# Antibody variants against a Sphingomonas DUF559 domain-containing protein

Target sequence: MKLEGSIPGRDNAKRLRKQMTPPEIALWLALRANEEGLRFRRQHAAGLYVLDFYCAPARLAIEVDGEAHNHGKRPERDAAREAWLTAQNIQVLRYPTREMLVNLDDVIRQITSVALQRRTIIES

Starting antibody Fv, numbered sequentially along each chain: VH: EVQLVQSGAEVKKPGSSVKVSCKASGGNFKYSSISWVRQAPGQGLEWMGGISPLGGIANYAQKFQGRVTITADESTSTAYMELSSLRSEDTAVYYCARRVYTESKTYSHSWGQGTLVTVSS VL: NFMLTQPHSVSESPGKTVTISCTRSSGSIFDGYVYWYQQRPGSAPTTVIYRDSERMSGVPDRFSGSIDSSSNSASLTISGLKTEDEADYYCQSKDRSTRAYVFGGGTKLTVL

A model of the two together, with the target as the first chain:
Amino acid sequence: MKLEGSIPGRDNAKRLRKQMTPPEIALWLALRANEEGLRFRRQHAAGLYVLDFYCAPARLAIEVDGEAHNHGKRPERDAAREAWLTAQNIQVLRYPTREMLVNLDDVIRQITSVALQRRTIIES
Amino acid sequence: EVQLVQSGAEVKKPGSSVKVSCKASGGNFKYSSISWVRQAPGQGLEWMGGISPLGGIANYAQKFQGRVTITADESTSTAYMELSSLRSEDTAVYYCARRVYTESKTYSHSWGQGTLVTVSS
Amino acid sequence: NFMLTQPHSVSESPGKTVTISCTRSSGSIFDGYVYWYQQRPGSAPTTVIYRDSERMSGVPDRFSGSIDSSSNSASLTISGLKTEDEADYYCQSKDRSTRAYVFGGGTKLTVL
């Protein structure tokens, strides 16, 4: 099933793509090198939400957590987002900014492994 | 098109320090990963440490922790490796290597020409 | 830390195929990407394979890399051997817990 964002989400995704942080750019450059036919899109609109990176064949979202100390301060909002994404069969992998700076290869390996497993399941 | 040019060979006395430079051209230096690798005469490759110029974050092999300092200068696209308290067993060729994904969806992994450091009394 | 064990030397005739193994001593070979480097005498290393199996630009397709979980190893396979392939070959992987890179001991390939 093709995931489509709402009108507000699409507008936000367009604006946010112009404002990617340097760690997000580093991750993007590695993801777009295109391993195993896995195509990622940046700042993908999904319902009322925007996903940092999204691979449709795997229904897999990748998020760089630049607000770690703010994360968890809005538990009801976080829970609603997680519930909605789960209902859409979207798995989310989250990485702190530091992982992009010191551990990018391991991040890419995990992302690729999870994406390939999910694509196989979804295509079956 | 991605080139790494290192500083020239050095002869050092035990107990002194050496600082080797590695100037990068081509590609995005900021989004690179720079590694330092050494090779003693007749021996294999040994990883010393590396740095991500974005954020200035370095990581070191435990063997060299406390003796090695790796830095990067984005304005000159140059990485540095400084090894202190030199011993004769530090005699080796020191290489820098750079990994970077380019905007043309290609991967670049280049090596410098090497810098011979000889430590002798 | 883990070790990466390679055979000290291998040899084979031109036109034949050689496989160089790289066995990880602890933890899974899948925990980090494997890289392969070629070093000719008197020269700096060059990268041949990145991220387990990807060939660097300009590397002939007769070079291939693979990973095997059952033997906990990586392999570099060179088919259609040429005399110019004579070199030392090193594998490398990352220890995810310490974030340190580890090289294999190197393999001298002789092409007779």

Every structure and every effect on binding described here comes from computation, and none has been measured in an experiment.

## Design 1

Heavy-chain Lys105 rests against target Arg32. What happens on changing lysine 105 to tryptophan?

Prediction: The design comes out far behind the starting antibody, with no reliable binding position. A bulky, rigid ring may not fit where the flexible lysine lies.

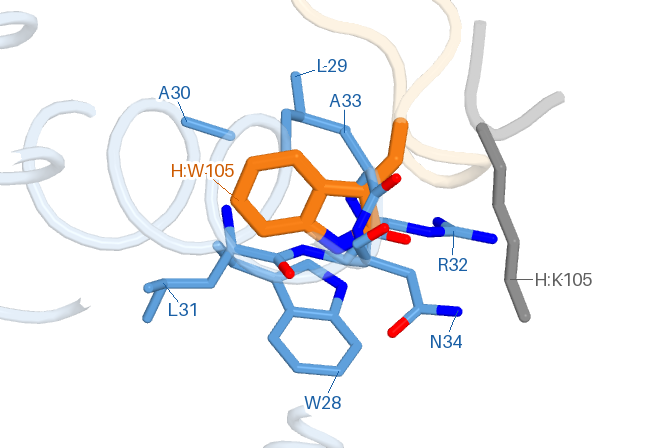
Heavy-chain lysine 105 (gray) to tryptophan (orange), overlaid on the earlier pose, with target Arg32 and its neighbours in blue. In every panel, a dashed line is a polar contact in that particular model; the text counts only contacts that most of the models share.

## Design 2

Heavy-chain Tyr101 lies against target Leu29, Ala30 and Ala33. How does changing tyrosine 101 to tryptophan affect the design?

Prediction: The change is predicted to be strongly deleterious, and the modelled complex is uncertain. This helical patch may lack room for the larger ring.

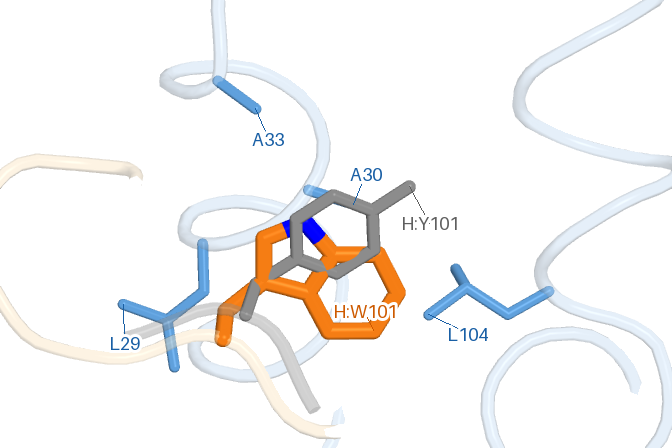
Heavy-chain tyrosine 101 to tryptophan, overlaid on the earlier pose, with target Leu29, Ala30, Ala33 and Leu104.

## Design 3

Against the same three target residues, what follows from changing heavy-chain tyrosine 101 to phenylalanine?

Prediction: This design comes out behind the start and cannot be placed with confidence. Only the hydroxyl is removed, which suggests that it matters, though the nonpolar contacts do not explain why.

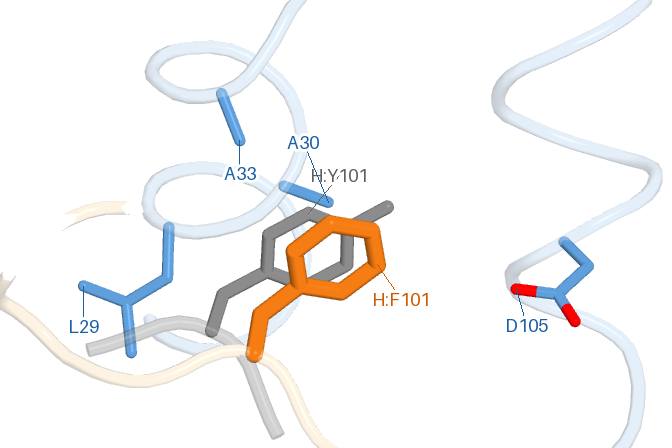
Heavy-chain tyrosine 101 to phenylalanine, with target Leu29, Ala30, Ala33 and Asp105.

## Design 4

Light-chain Tyr33 sits against target Asp105 and Arg109. What does changing tyrosine 33 to glutamine do?

Prediction: A strongly deleterious effect is predicted, and no dependable pose emerges. Glutamine probably cannot replace the flat aromatic surface, a common partner for arginine.

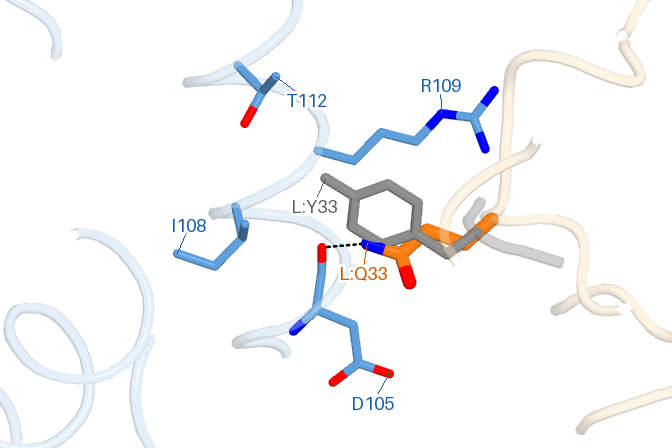
Light-chain tyrosine 33 to glutamine, with target Asp105, Ile108, Arg109 and Thr112.

## Design 5

Back at target Leu29, Ala30 and Ala33, what about changing heavy-chain tyrosine 101 to methionine?

Prediction: The design falls far behind the start, which remains the best design so far. Its placement is uncertain. Since phenylalanine costs less than methionine or tryptophan, the site seems to prefer a single aromatic ring.

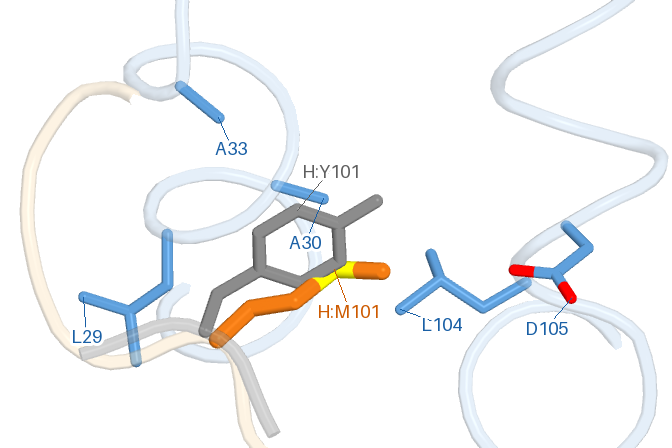
Heavy-chain tyrosine 101 to methionine, overlaid on the earlier pose, with target Leu29, Ala30 and Ala33.

## Design 6

Light-chain Phe30 hydrogen-bonds to target Arg109 through its backbone. What is the effect of changing phenylalanine 30 to glycine?

Prediction: This comes out far ahead and becomes the best design so far. The backbone bond, which needs no side chain, survives. Removing the ring may relieve crowding or let the loop settle more comfortably.

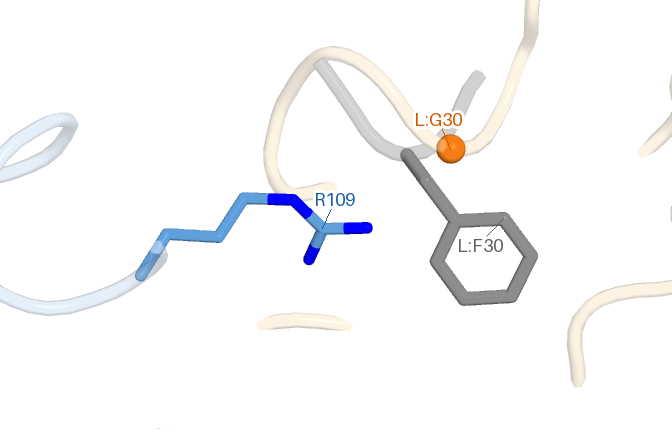
Light-chain phenylalanine 30 to glycine, with target Arg109.

## Design 7

Heavy-chain Lys105 still leans on target Arg32. How does changing lysine 105 to glutamine turn out?

Prediction: It is predicted to be strongly deleterious relative to the best design so far, and the pose is unresolved. Both a large aromatic and a slim neutral replacement fare badly, so lysine's reach or charge may matter, although contact with an arginine does not explain a need for positive charge.

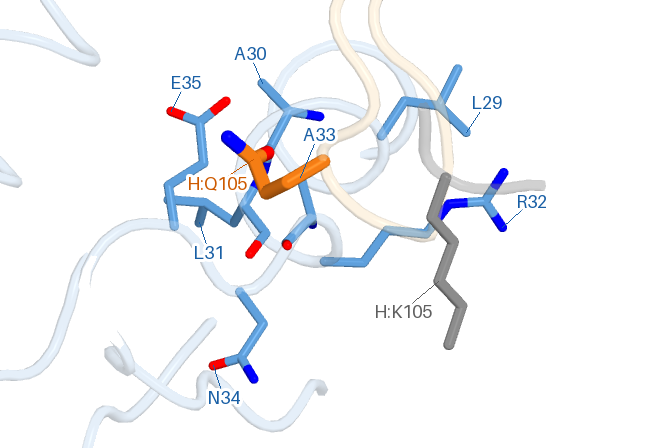
Heavy-chain lysine 105 to glutamine, overlaid on the earlier pose, with target Arg32 and its neighbours.

## Design 8

Heavy-chain Ile57 touches target Leu101 and Val102. What results from changing isoleucine 57 to tyrosine?

Prediction: The change is predicted to be neutral and is not kept. Tyrosine retains both contacts and reaches target Arg98, while other heavy-chain residues add packing. However, light-chain Arg51 loses its salt bridges to target Glu35 and Asp105, and heavy-chain Thr102 loses a backbone hydrogen bond to target Arg32. The gains and losses plausibly cancel.

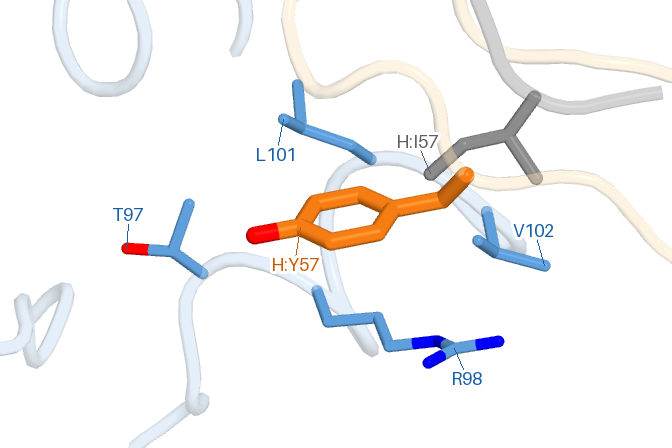
Heavy-chain isoleucine 57 to tyrosine, with target Arg98, Leu101 and Val102.

## Design 9

Light-chain Gly30 holds target Arg109 by a backbone hydrogen bond. What happens on changing glycine 30 to tryptophan?

Prediction: The design lands far behind, without a trustworthy pose, so glycine stays. Phenylalanine and tryptophan both trail glycine, suggesting that this position needs small size or backbone freedom.

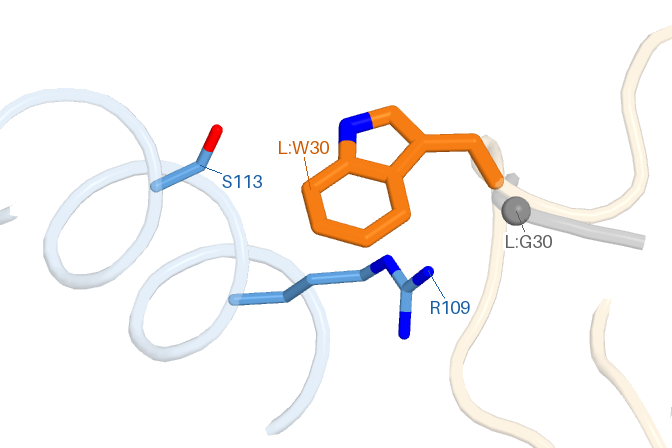
Light-chain glycine 30 to tryptophan, with target Arg109 and Ser113.

## Design 10

Heavy-chain Arg99 forms a salt bridge with target Asp105. What does changing arginine 99 to asparagine do?

Prediction: The predicted effect is strongly deleterious. Asparagine makes no lasting target contact and the antibody shifts. Light-chain Arg51 also loses its bridge to Asp105, and heavy-chain Thr102 its backbone bond to target Arg32. The long, charged arginine probably anchors the surrounding interface.

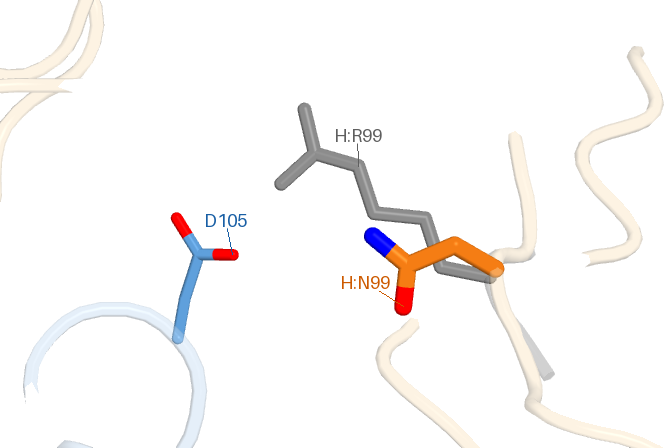
Heavy-chain arginine 99 to asparagine, with target Asp105.

## Design 11

Light-chain Gly32 only grazes target Arg109. How does changing glycine 32 to serine fare?

Prediction: It comes out ahead and joins Gly30 in the best design so far. Serine brushes target Asp106 and Arg109. Meanwhile, light-chain Asp52 loses its salt bridge to Arg109, light-chain Arg96 brings a like charge near Arg109, and heavy-chain Thr102 loses its backbone bond to target Arg32. These contacts do not explain the gain.

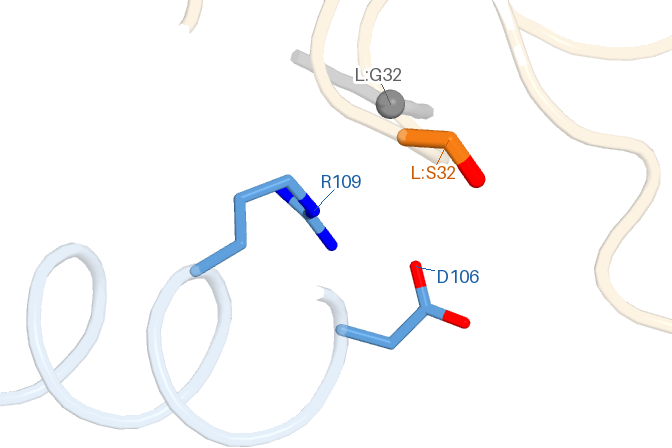
Light-chain glycine 32 to serine, with target Asp106 and Arg109.

## Design 12

Light-chain Glu54 sits near Glu36 in a target loop. What follows from changing glutamate 54 to lysine?

Prediction: The change is predicted to be beneficial and is carried forward. Lysine forms a salt bridge with Glu36 and lies against target Glu35, which gains a hydrogen bond from light-chain Tyr50. Turning repulsion into attraction is the likely reason.

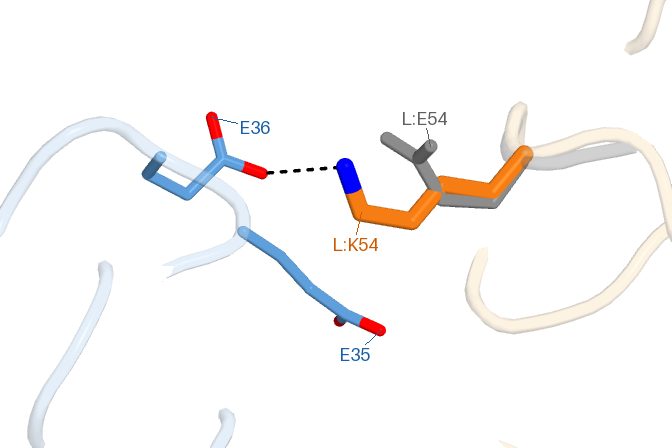
Light-chain glutamate 54 to lysine, with target Glu35 and Glu36.

## Design 13

Heavy-chain Tyr31 covers target Pro22, Ile25, Ala26 and Leu29. What is the effect of changing tyrosine 31 to alanine?

Prediction: This comes out behind the best design so far. Alanine reaches only Ala26, presumably leaving much of this nonpolar helix face uncovered.

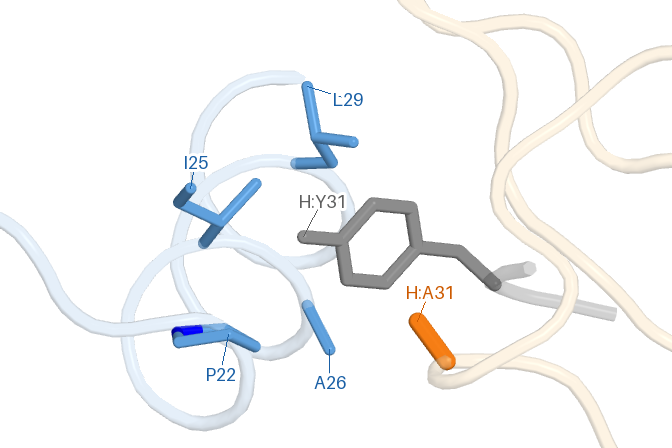
Heavy-chain tyrosine 31 to alanine, with target Pro22, Ile25, Ala26 and Leu29.

## Design 14

Heavy-chain Tyr107 makes glancing contact with target Glu35. What about changing tyrosine 107 to aspartate?

Prediction: A deleterious effect is predicted, so tyrosine stays. Aspartate has no stable target contact, and light-chain Lys54 no longer rests on Glu35. Negative charge may be unwelcome near this acidic loop.

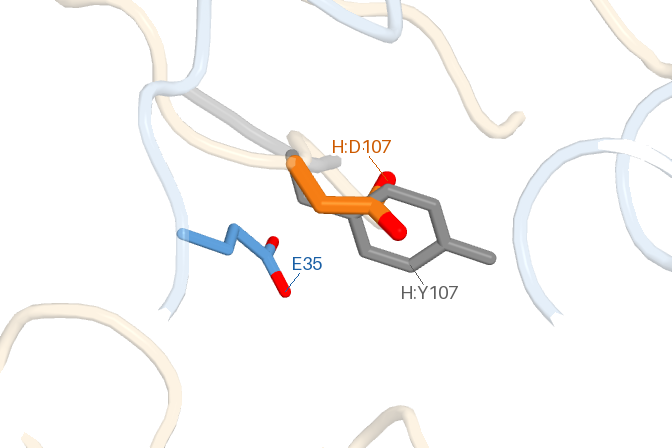
Heavy-chain tyrosine 107 to aspartate, with target Glu35.

## Design 15

Heavy-chain Ser104 has no persistent contact with the target. What results from changing serine 104 to aspartate?

Prediction: The design comes out about level, and serine is retained. Aspartate also stays clear of the target, which probably explains why its charge matters little.

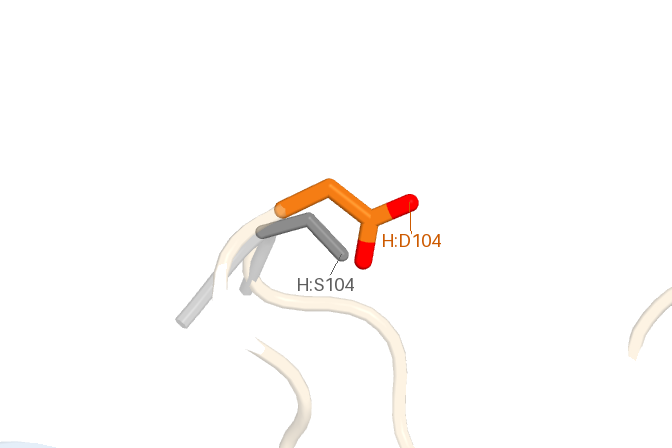
Heavy-chain serine 104 to aspartate, with no target residue near enough to draw.

## Design 16

Heavy-chain Glu103 lightly touches target Arg32. How does changing glutamate 103 to proline turn out?

Prediction: The change is predicted to be neutral and is not adopted. Proline makes no consistent target contact, suggesting that the original touch contributes little.

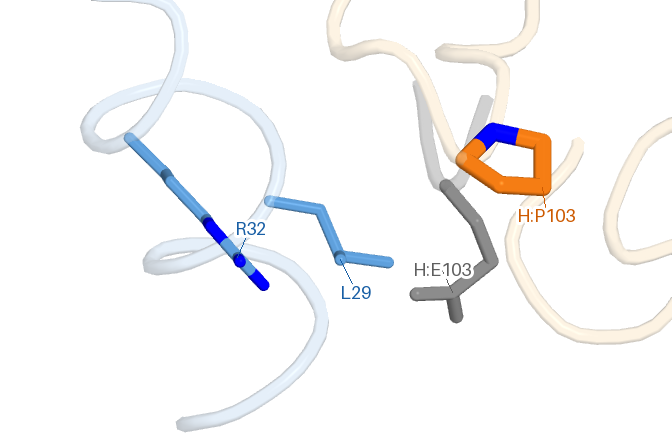
Heavy-chain glutamate 103 to proline, with target Leu29 and Arg32.

## What the predictions favor

The overall best is Design 12, far ahead of the start in the prediction and with a confidently modelled interface. It carries three light-chain changes: phenylalanine 30 to glycine, glycine 32 to serine and glutamate 54 to lysine.

Its sequence: VH: EVQLVQSGAEVKKPGSSVKVSCKASGGNFKYSSISWVRQAPGQGLEWMGGISPLGGIANYAQKFQGRVTITADESTSTAYMELSSLRSEDTAVYYCARRVYTESKTYSHSWGQGTLVTVSS VL: NFMLTQPHSVSESPGKTVTISCTRSSGSIGDSYVYWYQQRPGSAPTTVIYRDSKRMSGVPDRFSGSIDSSSNSASLTISGLKTEDEADYYCQSKDRSTRAYVFGGGTKLTVL

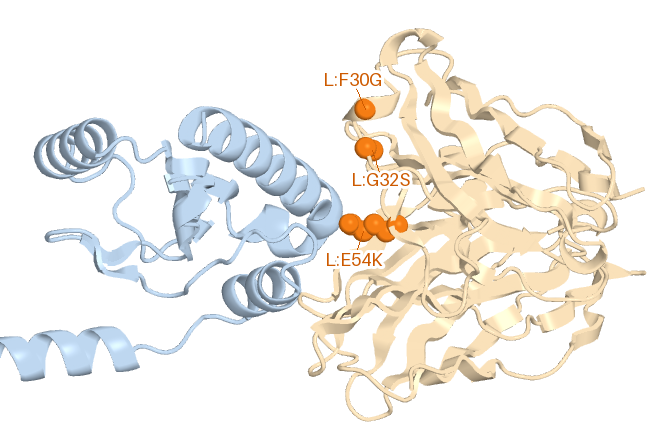
The final complex, with the target pale blue, the antibody pale orange and side chains that differ from the start as orange spheres.

On the target helix running from Pro22 to Ala33, the predictions favor tyrosines at heavy-chain positions 31 and 101. Tyr101 also hydrogen-bonds to target Glu35 in the final model, a possible role for its hydroxyl. Lysine is preferred at heavy-chain 105, against target Arg32.

Around target Asp105 and Arg109, they favor heavy-chain Arg99 for its salt bridge and light-chain Tyr33 for its ring, with glycine at light-chain 30 and serine at 32. The target's acidic Glu35 and Glu36 pair with positive side chains, light-chain Arg51 and Lys54.

The predictions disfavor large aromatics at light-chain 30, acidic residues near that acidic loop, and the tested replacements of the interface tyrosines and of heavy-chain Arg99 and Lys105. Heavy-chain positions 57, 103 and 104 each tolerate the one substitution tried, with no predicted gain in binding.